Client: The site on this target has a phenylalanine near the start of a helix, a natural place for a binder to grip. What would a minibinder need there? The target is an LPP20-like lipoprotein domain from Nautiliaceae.

Target sequence: MKKIILATGIALLFLGCSSKEAPKPTTPQVSGECVIQNTEAPKWVCTGGDIKDYVTAVGSAKPTPLGFSFQRSEAMAIARDEIAKQLQIKVKNMFKNYMATTGANTDSVEKATQYVSKQLAKQTLIGSKQLNMWIAPDKTLYVLVGVPLNAQKAKEVIKSSLHNQEALWQQIQADKAQKELDKEIEKEFGN

Starting binder: GFSFEFFFDFMDPEDLEDLREFFREHQNIPELKAFFKRNINDDSEDVDRDFLKFLKFLKKLAQ

Structure prediction before any mutation:
Amino acid sequence: MKKIILATGIALLFLGCSSKEAPKPTTPQVSGECVIQNTEAPKWVCTGGDIKDYVTAVGSAKPTPLGFSFQRSEAMAIARDEIAKQLQIKVKNMFKNYMATTGANTDSVEKATQYVSKQLAKQTLIGSKQLNMWIAPDKTLYVLVGVPLNAQKAKEVIKSSLHNQEALWQQIQADKAQKELDKEIEKEFGN
Amino acid sequence: GFSFEFFFDFMDPEDLEDLREFFREHQNIPELKAFFKRNINDDSEDVDRDFLKFLKFLKKLAQ
């Protein structure tokens, strides 16, 4: 039994590993890749994530003398604020189209928009969670944060919010347009 | 109104210990009380922005 032959026939795995594995390829990763400080980052760092039935955002924070817990809390808060902005845009679009279709009163729609936007933003604080984390070479922390939110959940929150504003709810009902409201909610939150 | 316990709900459990320790060590700093009185919005619907303002203030205190 020749230990030399079997053990050293292994030159195969030595040769295969070292010569065929060129340095990290520079070509395909550059196209469409997420590069931070000359380092490949997870795609979600650049894109903000794309998770069905979630609203997501990326937050980041540099190192702080207060320690990592405060660094992560800052990154989380930045991401949650960005989610709140996304929700605000969706609510504005929904009510804008609702008003254009139903002829609802502009002041009522603006009040509903402001109130509903704030109520949905509160949900990001309560229901949001860290989904991923990445640390850049300079120790900048990136977090992906998400809140579960689909059309059905959005209908529940939006209609409950409007019910808490009796005057706004009566304006919406007077326009005879609950069906249109549901349609616009589905368009903005249905994916 | 808005309170420190609200921030505790915002942070993950493993991060809360550092925040609690910070407040335990600094529980009667007039600047911290003044910051909350002046800077925390009565709306409270902008909690993420209020928390970011608070963290910015803490970074200044730590310098």

Consultant: The model finds no convincing way to seat that starting binder. Every structure and outcome we discuss is a computed prediction, untested in the laboratory.

Client: What happens with L19->I/K59->R in the binder?

Consultant: Predicted affinity is higher, and this becomes the best design so far. The binder now settles on the target, with I19, in its second helix, against that phenylalanine, F70. R59, in its fourth helix, forms a salt bridge with target E74, lies along target K62 and hydrogen-bonds to the backbone of K62 and P63. Arginine's broad charged tip suits several partners at once, but the changes arrive together, so neither gets sole credit.

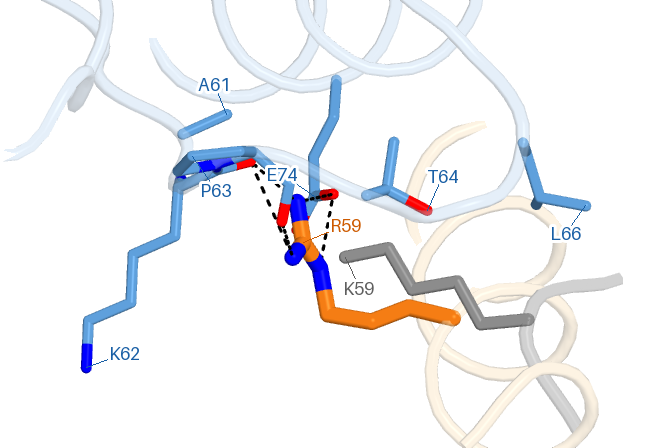
K59->R with target K62, P63 and E74, showing the old side chain in gray, the new one in orange and target residues in blue. Only one of the repeated predictions is pictured each time, with dashes for its possible hydrogen bonds; the text goes by what most predictions agree on, which may be fewer bonds.

Client: And L58->M on top of that?

Consultant: The predicted effect is positive, so M58 is kept. Leucine at this fourth-helix position touches target F70, while methionine reaches both F70 and L66. Its longer, flexible chain probably covers this hydrophobic patch better. Binder I19 also gains contact with target S69.

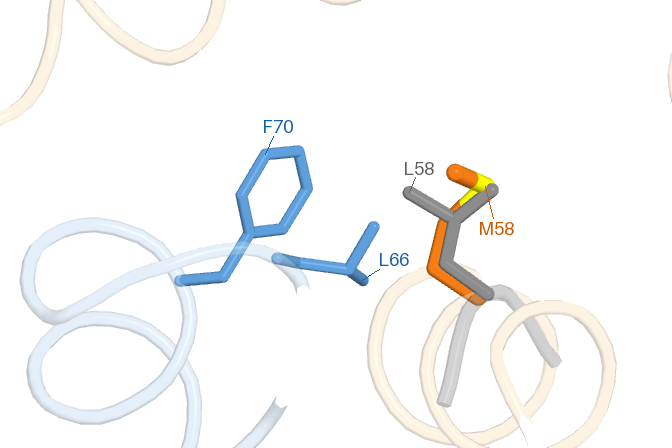
L58->M beside target L66 and F70.

Client: What about M11->I, in a binder loop?

Consultant: This mutant is more likely to bind, by the model, and is carried forward. M11 has no lasting contact with the target, and I11 only grazes its S73. Elsewhere, binder F23 meets target F70, while binder D15 loses a hydrogen bond to S73. These contacts don't clearly explain the gain.

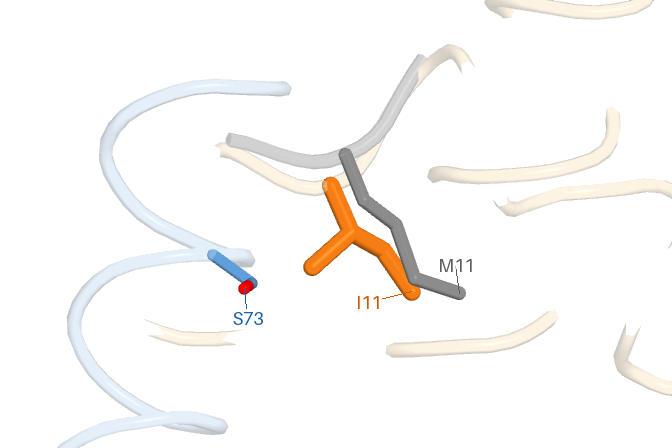
M11->I near target S73.

Client: How does L55->Y/M58->K fare?

Consultant: Predicted affinity is much lower, so neither change stays. In the fourth helix, L55 rests against target S73 and E74, and M58 against L66 and F70, but the mutant has no reliable placement. Lysine would bring a charge to a hydrophobic patch and tyrosine might crowd the interface. Either could be responsible.

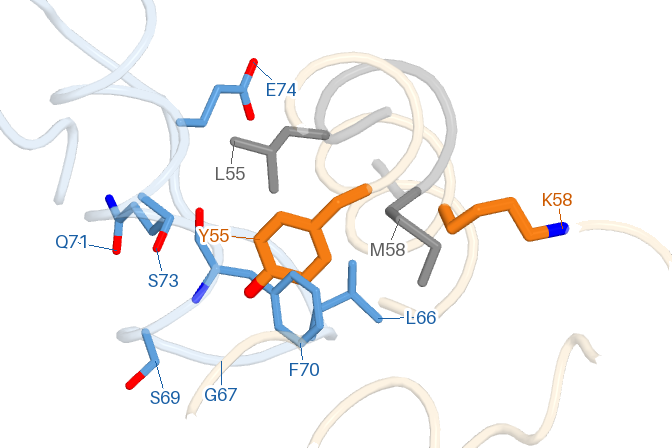
L55->Y/M58->K overlaid on the earlier pose, with target L66, F70, S73 and E74.

Client: Suppose we make D15->I.

Consultant: The predicted effect is strongly negative, and D15 stays. From the binder's second helix, the aspartate hydrogen-bonds to target S69 and forms a salt bridge with R72. Isoleucine can do neither, which plausibly explains why the model can no longer place the binder with confidence.

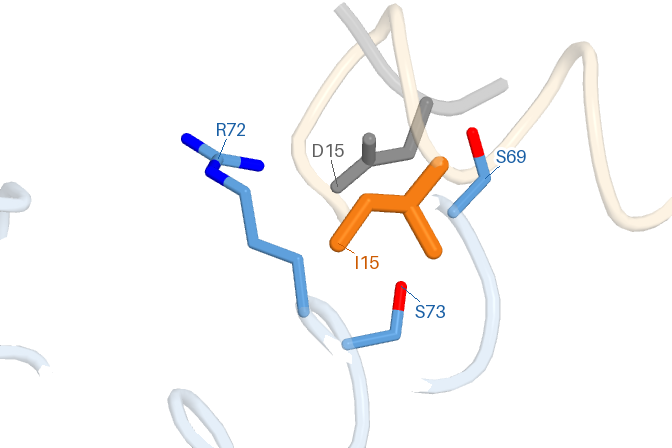
D15->I overlaid on the earlier pose, with target S69, R72 and S73.

Client: What does R59->Q do?

Consultant: It makes the binder far less likely to bind, by the model, so we keep R59. Glutamine is shorter and neutral, and it holds neither the salt bridge to target E74 nor the hydrogen bonds to the K62 and P63 backbone. The binder shifts: its F10 meets target I126, while its I19 leaves S69 and its F23 leaves F70. That suggests the arginine anchors the whole arrangement.

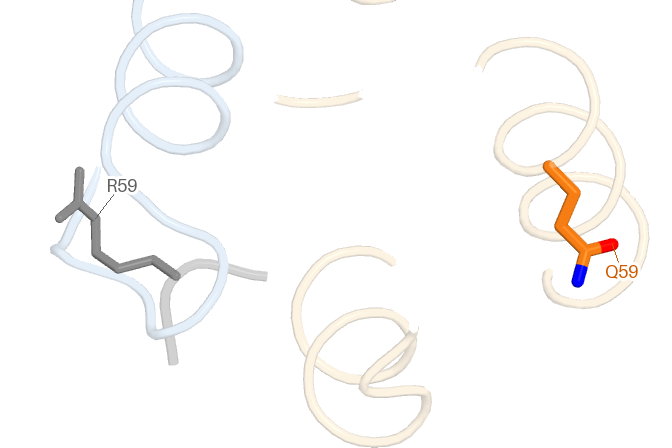
R59->Q with the old binder overlaid on the new pose and no target residue near enough to draw.

Client: How about F22->L/L52->A/A62->V?

Consultant: Predicted affinity rises, making this the best design so far. In the second helix, L22 covers target L66 and F70 as the phenylalanine does. In the fourth, A52 keeps leucine's contacts with target A77 and I78 but not D81, and binder V62 touches L66 without alanine's contact to P65.

Binder D48 now packs against target R80 and D81, and its unfavorable charge pairing with D81 disappears. R59 gains target T64 but loses its hydrogen bond to K62, and binder F23 leaves F70. Smaller side chains at 22 and 52 may let the helices seat better, though this mutant can't separate the changes.

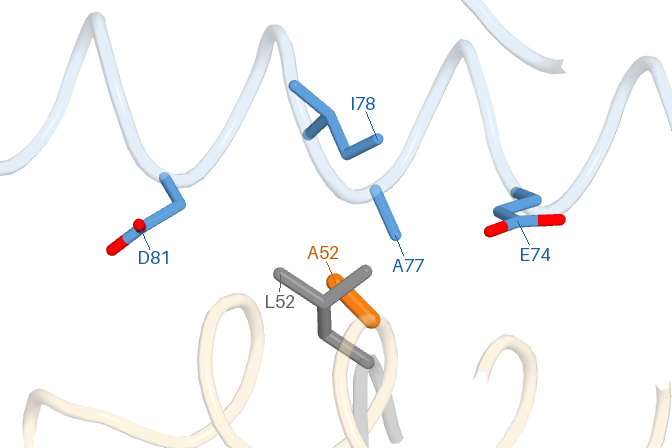
L52->A with target A77, I78 and D81.

Client: What if we reverse a charge with R49->E?

Consultant: The predicted effect is sharply negative, and the change is dropped. R49, in the binder's fourth helix, forms a salt bridge with target D81. E49 has no persistent target contact, and the binder sits differently. Replacing attraction with repulsion is the likely cause.

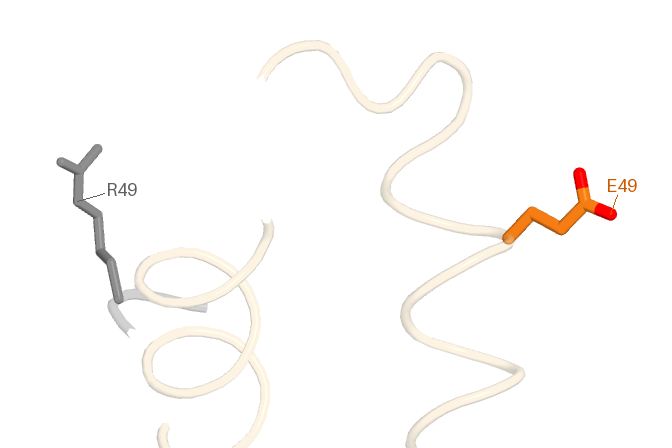
R49->E with the old binder overlaid on the new pose and no target residue within drawing range.

Client: And E21->A?

Consultant: Predicted affinity is essentially unchanged, so the best design so far keeps E21. Neither side chain at this second-helix position engages the target steadily, which fits the lack of effect.

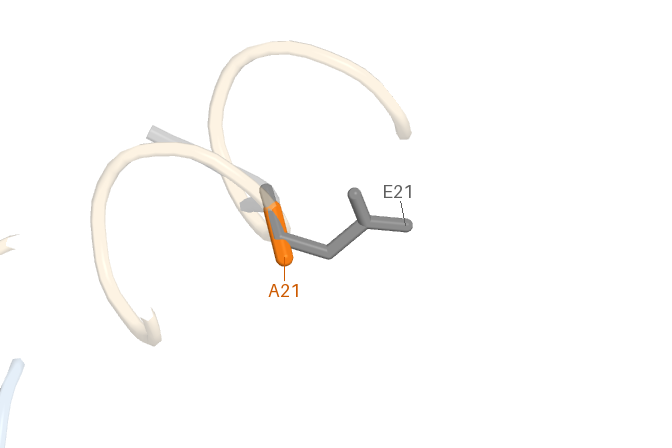
E21->A, with no target residue close enough to show.

Client: What comes of D15->N/L22->R/L55->A?

Consultant: This mutant is much less likely to bind, by the model, and is set aside. It has no dependable pose. Asparagine removes the charge that pairs with target R72, arginine brings a charge to L66 and F70, and alanine shortens a side chain that spans F70, S73 and E74. Each could hurt, and we can't apportion the loss.

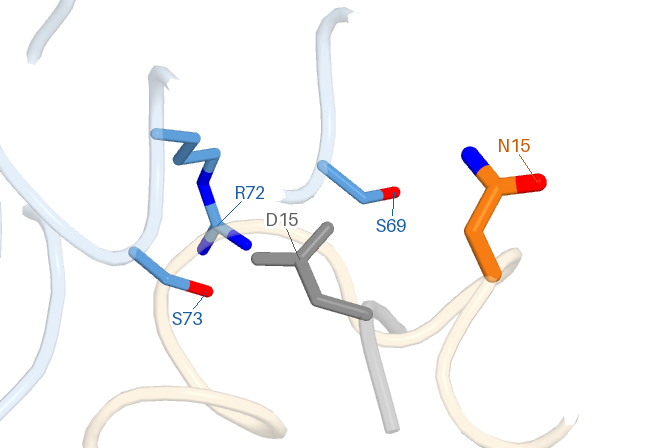
D15->N overlaid on the earlier pose, with target S69, R72 and S73.

Client: What about an aromatic ring, with D48->F?

Consultant: Predicted affinity falls steeply, so D48 stays. From the fourth helix, phenylalanine still touches target R80 and D81 and also reaches L125, so the contacts alone don't explain the drop. A bulky nonpolar ring may suit those charged neighbors poorly. An added contact need not mean a better design.

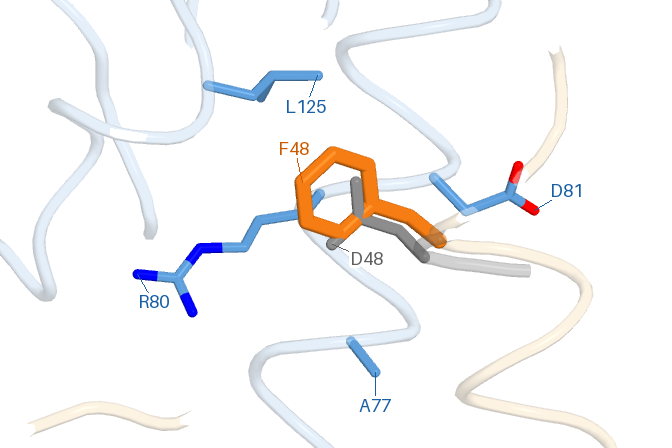
D48->F with target R80, D81 and L125.

Client: How does E45->V/A52->L compare?

Consultant: The predicted effect is negative, and both changes are discarded. E45, in a binder loop, lies against target K118, a contact valine loses. L52 reaches target D81 as well as A77 and I78, but binder D48 and R49 stop packing against D81. D48 also trades R80 for L125 and again has its charge uncomfortably near D81's, although R59 regains its hydrogen bond to target K62. Leucine may prop the helix away, but the loss at 45 could matter too.

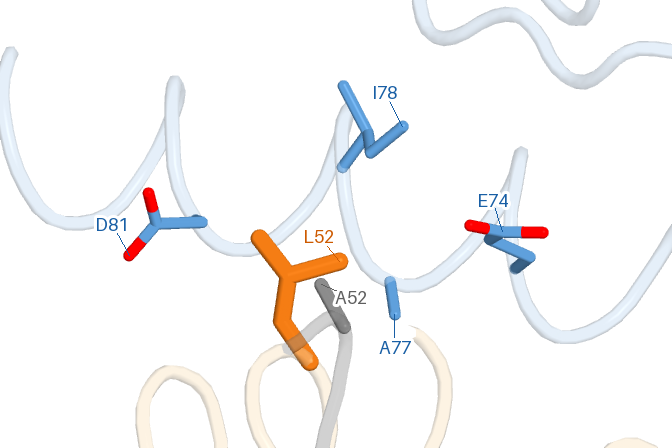
A52->L with target A77, I78 and D81.

Client: And L22->F alone?

Consultant: Predicted affinity is far lower, so L22 is retained. Leucine sits on target L66 and F70, whereas the mutant has no trustworthy placement. Earlier designs carry F22 on that same patch, so the ring can fit. Presumably it stops fitting once positions 52 and 62 have changed.

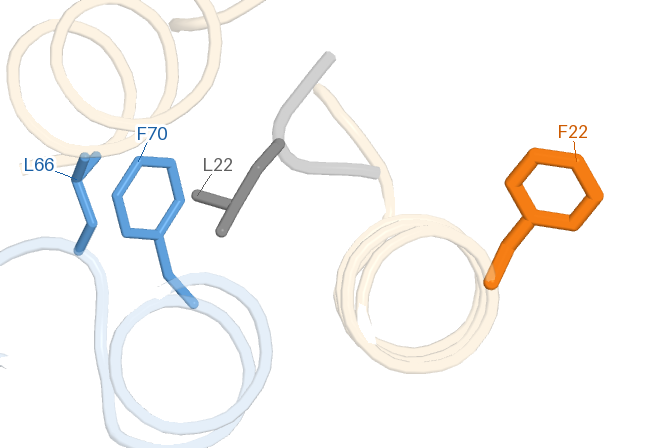
L22->F overlaid on the earlier pose, with target L66 and F70.

Client: What about D15->E, with the same charge?

Consultant: The binder becomes far less likely to bind, by the model, and we stay with aspartate. D15 bonds to both S69 and R72 of the target, while with glutamate no clear pose emerges. Together with the isoleucine result, this suggests that length matters as well as charge: an extra methylene may carry the carboxylate past its partners.

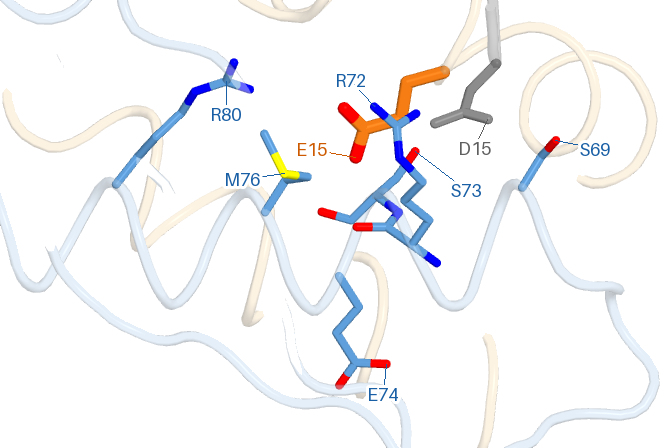
D15->E overlaid on the earlier pose, with target S69, R72 and S73.

Client: What does R49->Y/A52->V give?

Consultant: Lower predicted affinity, so neither is adopted. Y49 touches target D81 but cannot form arginine's salt bridge, and V52 meets A77 and I78 as alanine does. Binder D48 loses target R80 and binder L55 loses S73, though R59 gains hydrogen bonds to the target backbone at K62 and P63. The missing charge, the extra bulk or both may be to blame.

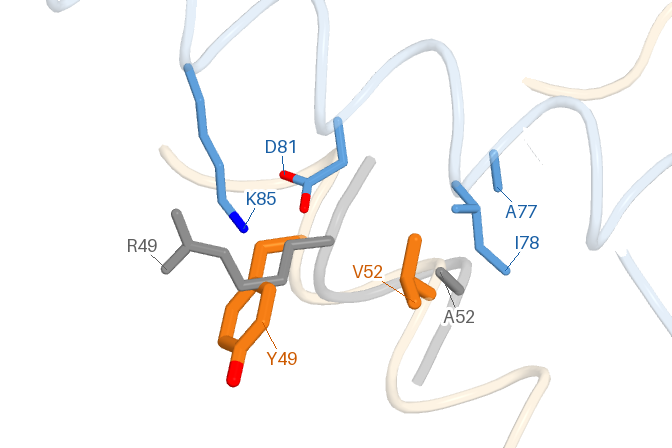
R49->Y/A52->V with target A77, I78, D81 and K85.

Client: And D12->M/R20->K?

Consultant: The predicted effect is negative, and the best design so far stands. D12, in a binder loop, forms a salt bridge with target R80. Methionine instead lies against target R72, M76 and Q130, with the binder in a different pose. Position 20, in the second helix, has no stable target contact with either residue, so the lost salt bridge is the likelier cause, though it isn't isolated.

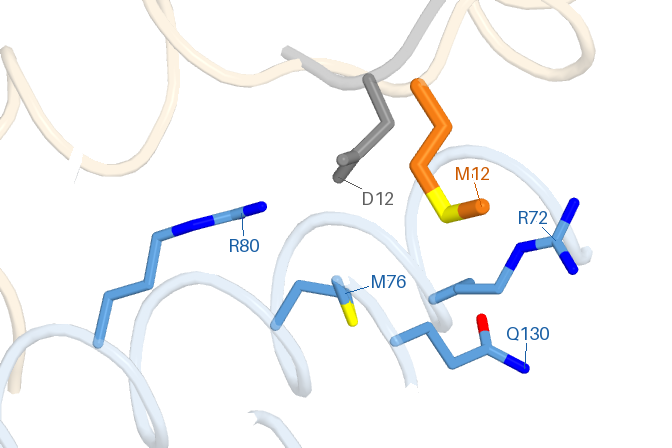
D12->M with target R72, M76, R80 and Q130.

Client: Which design comes out best overall?

Consultant: The one carrying M11->I/L19->I/F22->L/L52->A/L58->M/K59->R/A62->V. Its predicted affinity is far higher than the starting binder's, and the model is confident of its interface.

Final binder: GFSFEFFFDFIDPEDLEDIRELFREHQNIPELKAFFKRNINDDSEDVDRDFAKFLKFMRKLVQ

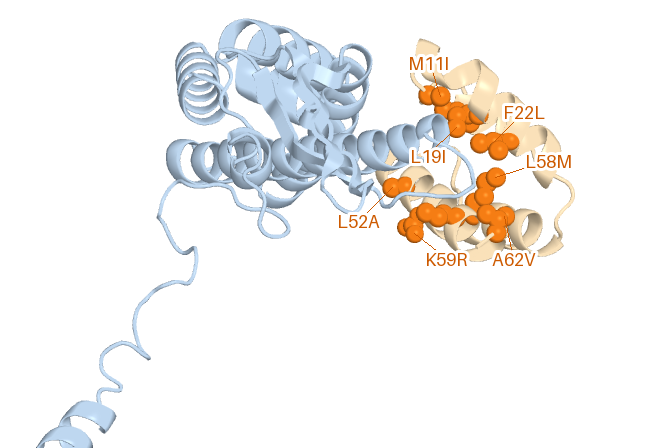
The whole final complex, with the target pale blue, the binder pale orange and side chains that differ from the start as orange spheres.

Client: So what does this target want from a binder?

Consultant: The predictions favor a hydrophobic cover over target L66 and F70, made of medium-sized side chains: binder I19, L22, L55, M58 and V62. Further along, binder F51 rests on target A77, and a small residue at 52 appears to suit A77 and I78.

Around that cover, they favor matched charges. The clearest cases are binder D15, a short acid for target S69 and R72, and binder R59 and R49, arginines for target E74 and D81. Among the other binder acids, D12 pairs with target R80, E14 with R72 and D43 with K118, while D18 hydrogen-bonds to S69.

They argue against lengthening or neutralizing D15, removing the positive charge at 59 or reversing it at 49, and placing phenylalanine at 48 or, in this final setting, at 22. Charges on the hydrophobic patch and larger residues at 52 also look unfavorable, though that evidence comes only from combined changes.